Mutating a nanobody against an EfeO-type cupredoxin-like protein

Target, an EfeO-type cupredoxin-like domain-containing protein from Bacteroidota (possibly one domain of it): MKKLAPILFFIIINISFASENSLESYTIKVKAESRNNYELSGNDLNGLVKGTDPKLTFLVGSKIDFLVDAPSHPFYLKIKAGIGKKDQIENIENNGDTTGIISWIPEKPGTYYYQCGKHKNMVGEINVVGK

Starting nanobody: QVQLVESGGGLVQAGGSLRLSCAASGYTGSIDIMGWFRQAPGKEREGVAAMFTSSGTPLYADSVKGRFTISRDKGKNTVYLQMDSLKPEDTATYYCAADTGDDNTPPFDHWGQGTQVTVSS

The site lay mostly on the target's strands, around Thr27, Lys29, Lys50, Lys63, Asp65 to Asp69 and Thr99 to Ile101, with loops supplying Gly42, Asn43, Leu48, Glu93, Asn94 and Asp97. Residues are numbered sequentially along each chain, without an antibody scheme. All structures and binding outcomes here were computed, and none was measured in an experiment.

At the start, the nanobody's Asp32 (CDR1) and Asp99 (CDR3) formed salt bridges with target Lys29, and its Asp103 formed one with Lys50. In CDR2, Phe52 lay against target Lys31 and Asp69, and Leu59 against Leu67, Thr99 and Gly100. Binder residues 106 to 108 covered the area around target Thr27 and Gly42, and the framework added salt bridges and backbone hydrogen bonds. Each round mutated the parent sequence, meaning the best design so far, and was compared with it.

Round 1 combined T57I in CDR2 with P107V in CDR3, and ranked worse. Binder Thr57 had only grazed target Asp69 and Thr99, and isoleucine kept just the faint contact with Asp69. Valine at 107 stayed against target Thr27 and Gly42, as proline had, but exchanged Asn43 for Lys29. Losing the threonine hydroxyl or the proline's rigidity could have mattered, but the two were not separated. Neither mutation was kept.

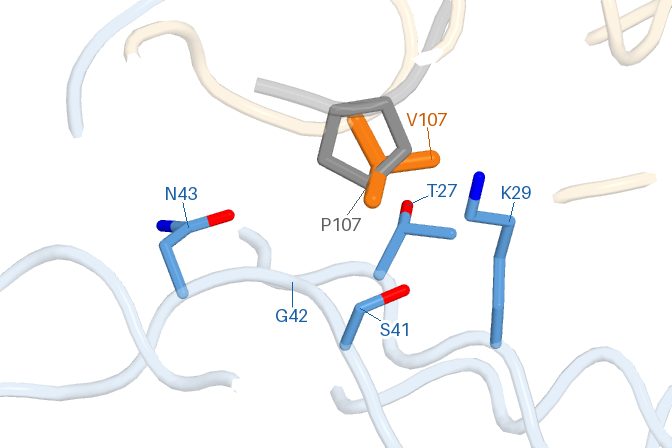
P107V beside target Thr27, Lys29, Ser41, Gly42 and Asn43, with the old side chain in gray, the new one in orange and the target's residues in blue. In every panel, a dashed line is a polar contact in that particular model; a bond that most other predictions lack is treated as absent in the text.

Round 2 made T53S in CDR2 and D103E in CDR3, which together were predicted to boost binding. Neither residue at binder position 53 had a lasting contact with the target. Glu103 kept the packing and salt bridge that aspartate had made with target Lys50, and its extra methylene may have made the lysine easier to reach. Binder Leu59 also gained contact with target Asp69, while Ile33 eased off target Lys29. Neither mutation could be credited alone, and both entered the parent sequence.

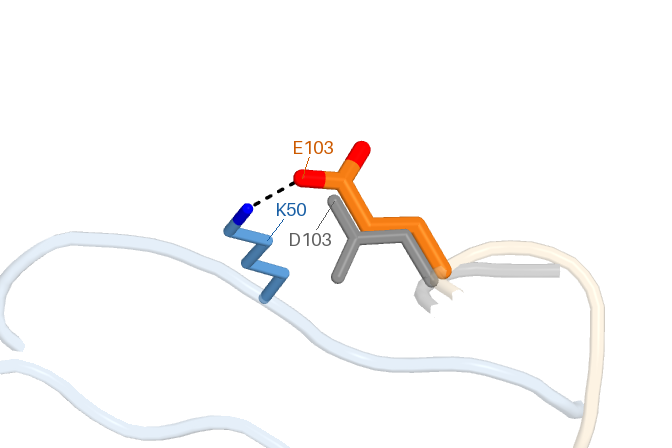
D103E next to target Lys50.

In round 3, A50Y and F52Q, both in CDR2, left the nanobody far less likely to bind, by the model. Binder Ala50 had sat just within reach of target Leu67 and Ile101, and Phe52 had rested on Lys29, Lys31 and Asp69. The variant could not be placed reliably, so its contacts were unknown. Tyrosine may have overfilled the space at 50, or glutamine may have been a poor substitute for a ring that could lie along lysine side chains. Both were dropped.

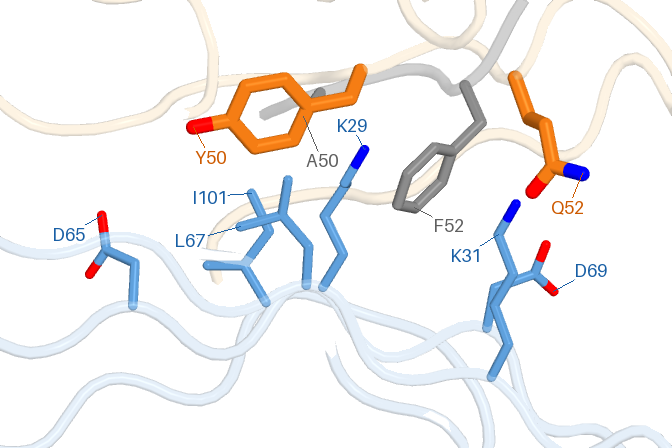
F52Q and A50Y with target Lys29, Lys31, Asp65, Leu67, Asp69 and Ile101.

Round 4 paired L59T in CDR2 with E103T in CDR3, and the result ranked far worse. Binder Leu59 had spanned target Leu67, Val68, Asp69, Thr99 and Gly100, whereas the smaller, more polar threonine held only Gly100. Thr103, lacking a charge, lost the salt bridge and merely brushed target Leu48 and Lys50. Other CDR2 residues picked up contacts with target Leu67 and Asp69, but binder Pro107 lost Thr27 and Asn43. Either mutation could have caused the decline, and the parent sequence stood.

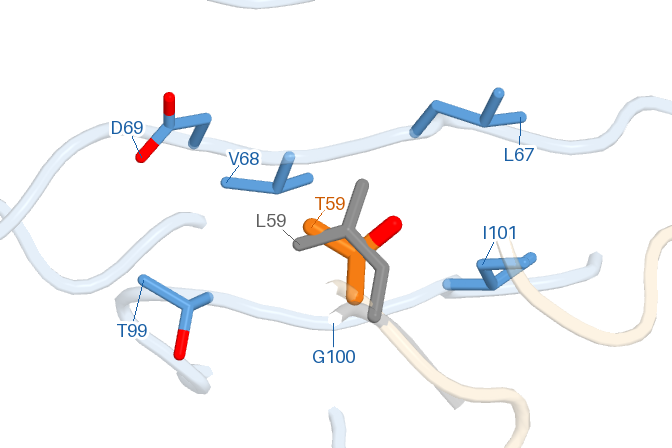
L59T among target Leu67, Val68, Asp69, Thr99, Gly100 and Ile101.

Round 5 tested P107Y alone, and it ranked better. Proline had touched target Thr27, Gly42 and Asn43, while tyrosine rested only on Gly42. The neighboring binder Pro106, however, gained a backbone-to-backbone hydrogen bond with Gly42. Glycine leaves its backbone exposed to a flat ring, and tyrosine may have settled there in a way that aligned the loop for this bond. P107Y was carried forward.

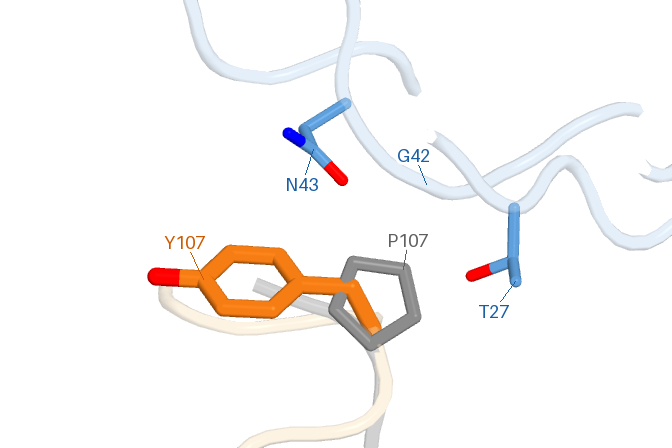
P107Y with target Thr27, Gly42 and Asn43.

Round 6 introduced D99W and N104I in CDR3, a pair predicted to diminish binding. Tryptophan gave up the salt bridge from binder Asp99 to target Lys29 and lay across Thr27, Lys29, Ser41 and Gly42 instead. Ile104 lost the asparagine's slight contact with target Leu48. The nanobody shifted, with its Leu59 leaving target Val68 and Asp69 and its Asp62 leaving Glu93. The added bulk may not have repaid the lost charge pair, though N104I could have contributed. The pair was discarded.

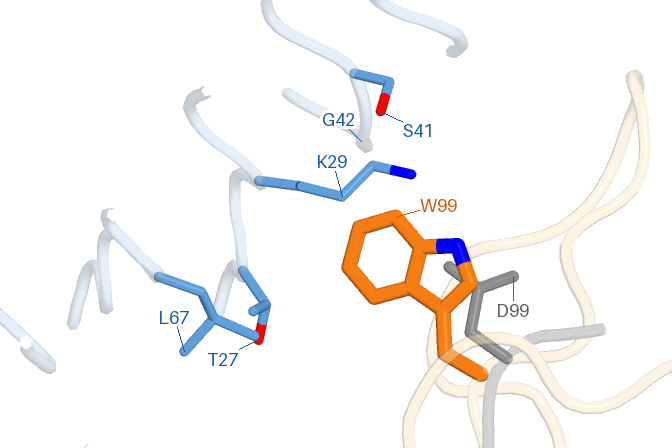
D99W with target Thr27, Lys29, Ser41, Gly42 and Leu67.

Round 7, I33V in CDR1, ranked about the same as the parent sequence. Binder Ile33 had been only loosely near target Lys29 and Leu67, and valine remained loosely near Lys29. The missing methyl group had apparently been doing little. Ile33 was retained.

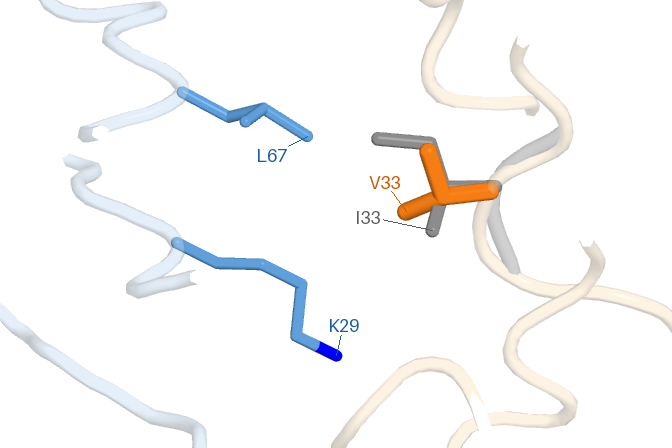
I33V near target Lys29 and Leu67.

With L59V in round 8, predicted binding was essentially unchanged. Valine lost the leucine's contacts with target Leu67, Val68 and Asp69, kept Thr99 and Gly100, and added Ile101. Binder Phe52 took up Leu67, and Thr57 now touched and hydrogen-bonded to Asp69. A shorter aliphatic side chain seemed tolerable because its neighbors covered what it had left. The parent sequence kept Leu59.

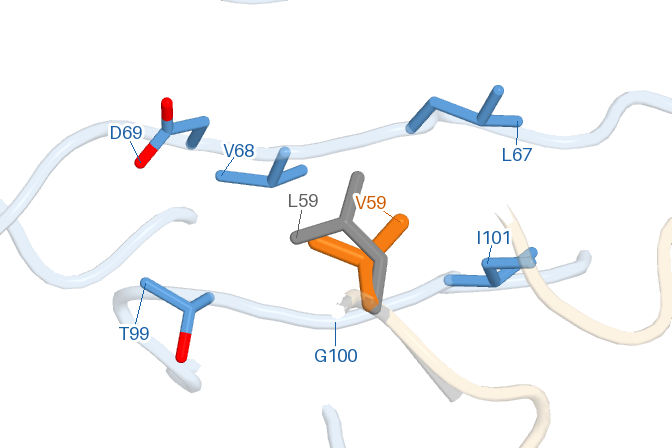
L59V among target Leu67, Val68, Asp69, Thr99, Gly100 and Ile101.

Round 9 brought in D32Y in CDR1 and F52Y in CDR2, and the model judged the variant less likely to bind. Tyr32 leaned on target Lys29 but could not replace the aspartate's salt bridge. Tyr52 kept target Lys31 and Asp69 and lost Lys29. Binder Pro106 gained a backbone hydrogen bond to Lys29, while Ser55 lost its hydrogen bond to Asp69. Removing a charge partner of Lys29 was a plausible cause, though the new hydroxyl at 52 could not be excluded. Neither mutation was kept.

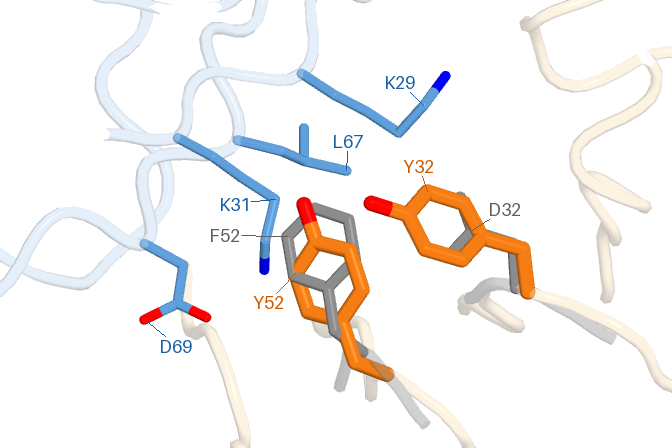
F52Y and D32Y with target Lys29, Lys31, Leu67 and Asp69.

Round 10 made L59P, which ranked far worse. Of the leucine's partners, proline kept only target Leu67 and Gly100, and the pose moved. Despite some new contacts, the binder framework lost the salt bridge from Glu46 to target Lys63 and the backbone hydrogen bond from Gly47 to Asp65. Proline constrains the backbone and lacks an amide hydrogen, so it may have distorted the strand beside binder Tyr60, which paired with target Ile101. The mutation was dropped.

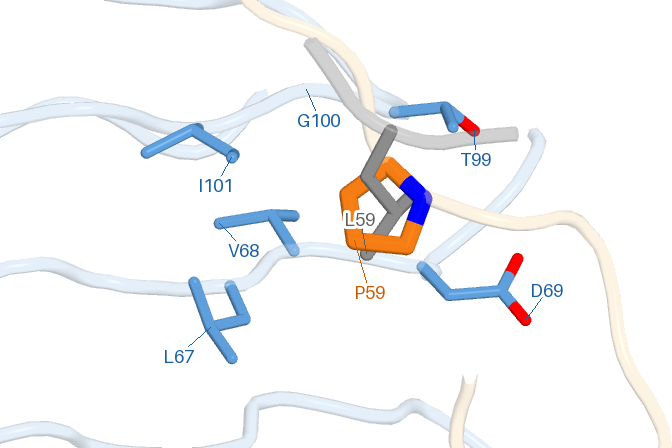
L59P among target Leu67, Val68, Asp69, Thr99, Gly100 and Ile101.

T57Y, in round 11, was predicted to diminish binding greatly. Tyrosine lay against target Thr99 just as threonine had, and the one contact lost was between binder Asp62 and target Glu93. The contacts did not explain so large a drop. Thr57 stayed.

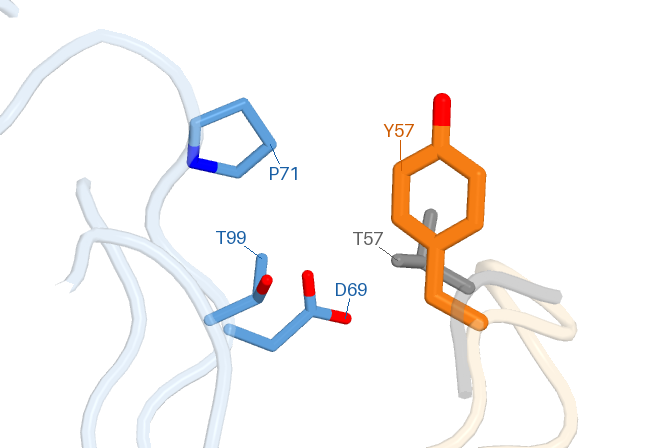
T57Y with target Asp69, Pro71 and Thr99.

Round 12 tried L59Y, and by the model it was far less likely to bind. No dependable complex emerged. Leucine had fitted between the target stretches bearing Leu67 and Gly100, where a long, rigid ring probably lacked room. The parent sequence was unchanged.

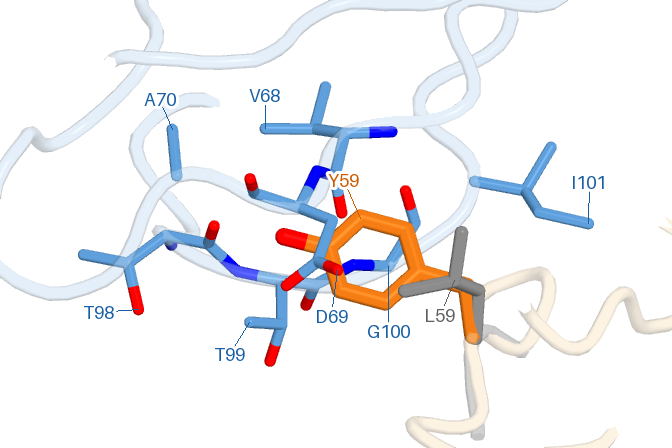
L59Y laid onto the earlier design's pose, with target Val68, Asp69, Ala70, Thr98, Thr99, Gly100 and Ile101.

In round 13, L59K ranked far worse than the parent sequence. Its position on the target was also uncertain. Lysine would have put a charge into the largely uncharged patch that leucine had covered, and nearby target Asp69 apparently offered no rescue. It was not kept.

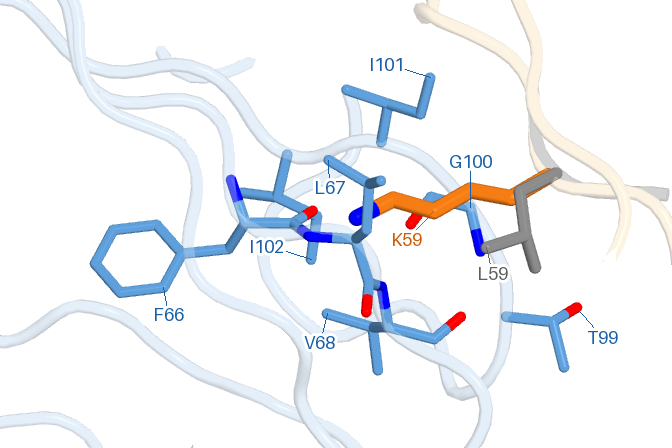
L59K laid onto the earlier design's pose, with target Phe66, Leu67, Val68, Thr99, Gly100, Ile101 and Ile102.

Round 14 combined T57S and L59N, and predicted binding fell sharply. The model found no convincing placement. Serine removed a methyl group from the residue facing target Thr99, and asparagine put a polar amide into a space of roughly leucine's size. Given the earlier rounds, L59N was a likely cause, but it was not isolated. Both were discarded.

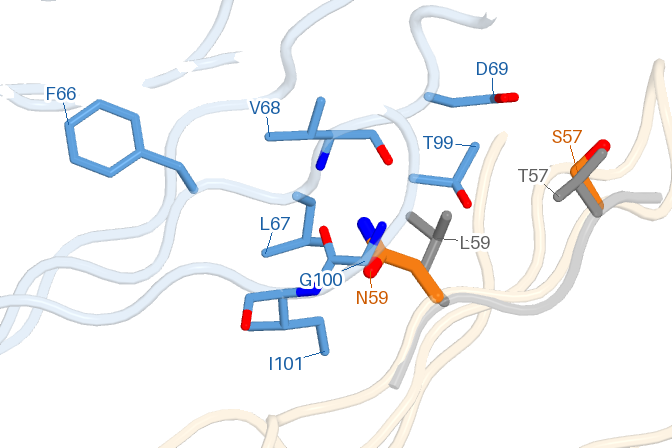
L59N and T57S laid onto the earlier design's pose, with target Phe66, Leu67, Val68, Asp69, Thr99, Gly100 and Ile101.

Round 15 changed CDR3 with N104L and Y107V, and ranked worse. Leu104, like asparagine, only skimmed target Leu48. Val107 touched target Thr27, Lys29 and Gly42, as in round 1, but binder Pro106 lost both its backbone hydrogen bond with Gly42 and its contact with Leu48. This fitted the idea that tyrosine positioned the loop, although N104L might have shared the blame. The parent sequence stood.

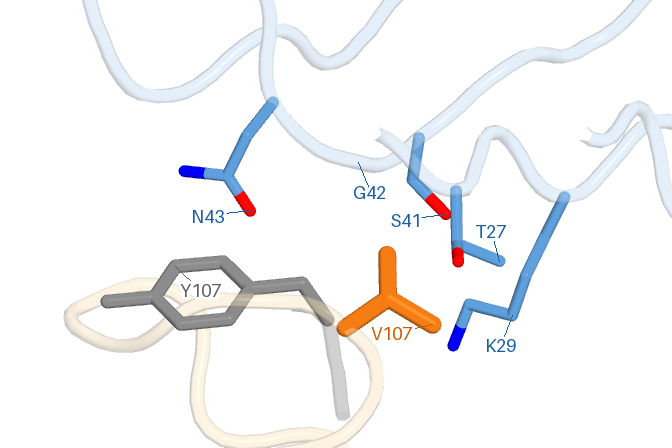
Y107V with target Thr27, Lys29, Ser41, Gly42 and Asn43.

Round 16 made D32T in CDR1 and S55N in CDR2, giving a design less likely to bind, by the model. Thr32 lost the salt bridge and hardly reached target Lys29, while Asn55 preserved the serine's hydrogen bond to target Asp69. Binder Thr57 moved from target Thr99 to Asp69, Leu59 lost Asp69, and Asp62 lost Glu93. As in round 9, the missing charge at 32 was a likely but unproven cause. Neither mutation was kept.

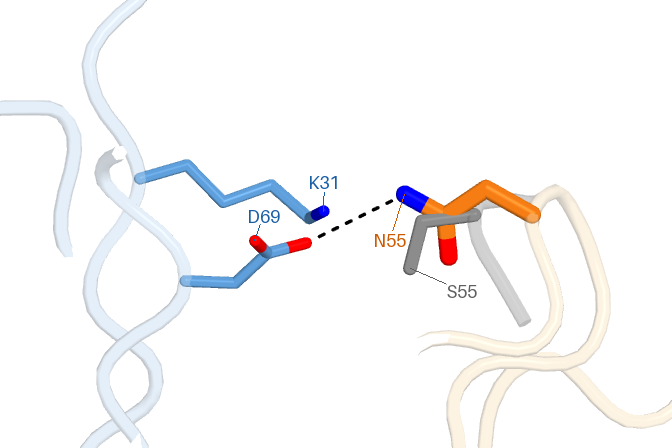
S55N with target Lys31 and Asp69, the old binder laid onto the new pose.

The best design came from round 5 and carried T53S, D103E and P107Y. It ranked far better than the start, and its interface was predicted with confidence.

Final nanobody: QVQLVESGGGLVQAGGSLRLSCAASGYTGSIDIMGWFRQAPGKEREGVAAMFSSSGTPLYADSVKGRFTISRDKGKNTVYLQMDSLKPEDTATYYCAADTGDENTPYFDHWGQGTQVTVSS

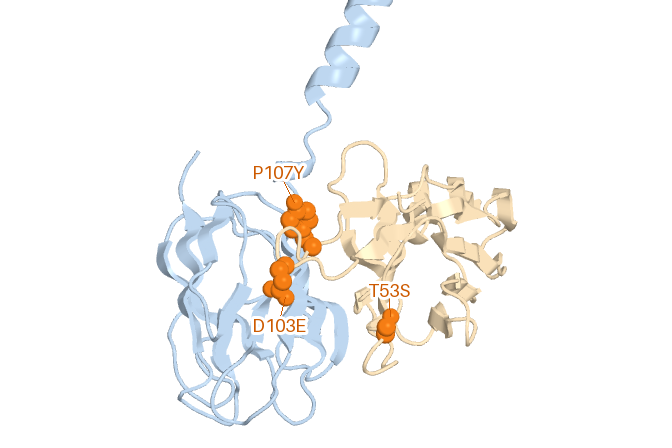
The whole final complex, with the target in pale blue, the binder in pale orange and the side chains that differ from the start as orange spheres.

For this target, the predictions favored a medium-sized aliphatic side chain at binder position 59, over target Leu67 to Asp69, Thr99 and Gly100. Leucine or valine served, while proline, tyrosine and lysine ranked far worse, as did pairs containing threonine or asparagine there. Nearby, they favored keeping Ala50, Phe52 and Thr57, with tyrosine at 57 particularly costly. In CDR3 they favored Tyr107 on target Gly42, accompanied by the backbone hydrogen bond from Pro106.

The predictions also favored acidic side chains facing the target's lysines: Asp32 and Asp99 at Lys29, and Glu103 at Lys50, although that last contact was no longer a salt bridge in the final model. Every variant that removed one of these charges ranked lower, always alongside a second mutation. The final interface also rested on unmutated binder residues, with Phe108 on target Thr27 and Leu67, salt bridges from Glu46 to Lys63 and Lys65 to Asp97, and backbone hydrogen bonds from Gly47 to Asp65 and Tyr60 to Ile101. By the model, the changes to avoid were crowding or adding polarity around position 59 and trading the acidic partners of the lysines for neutral residues.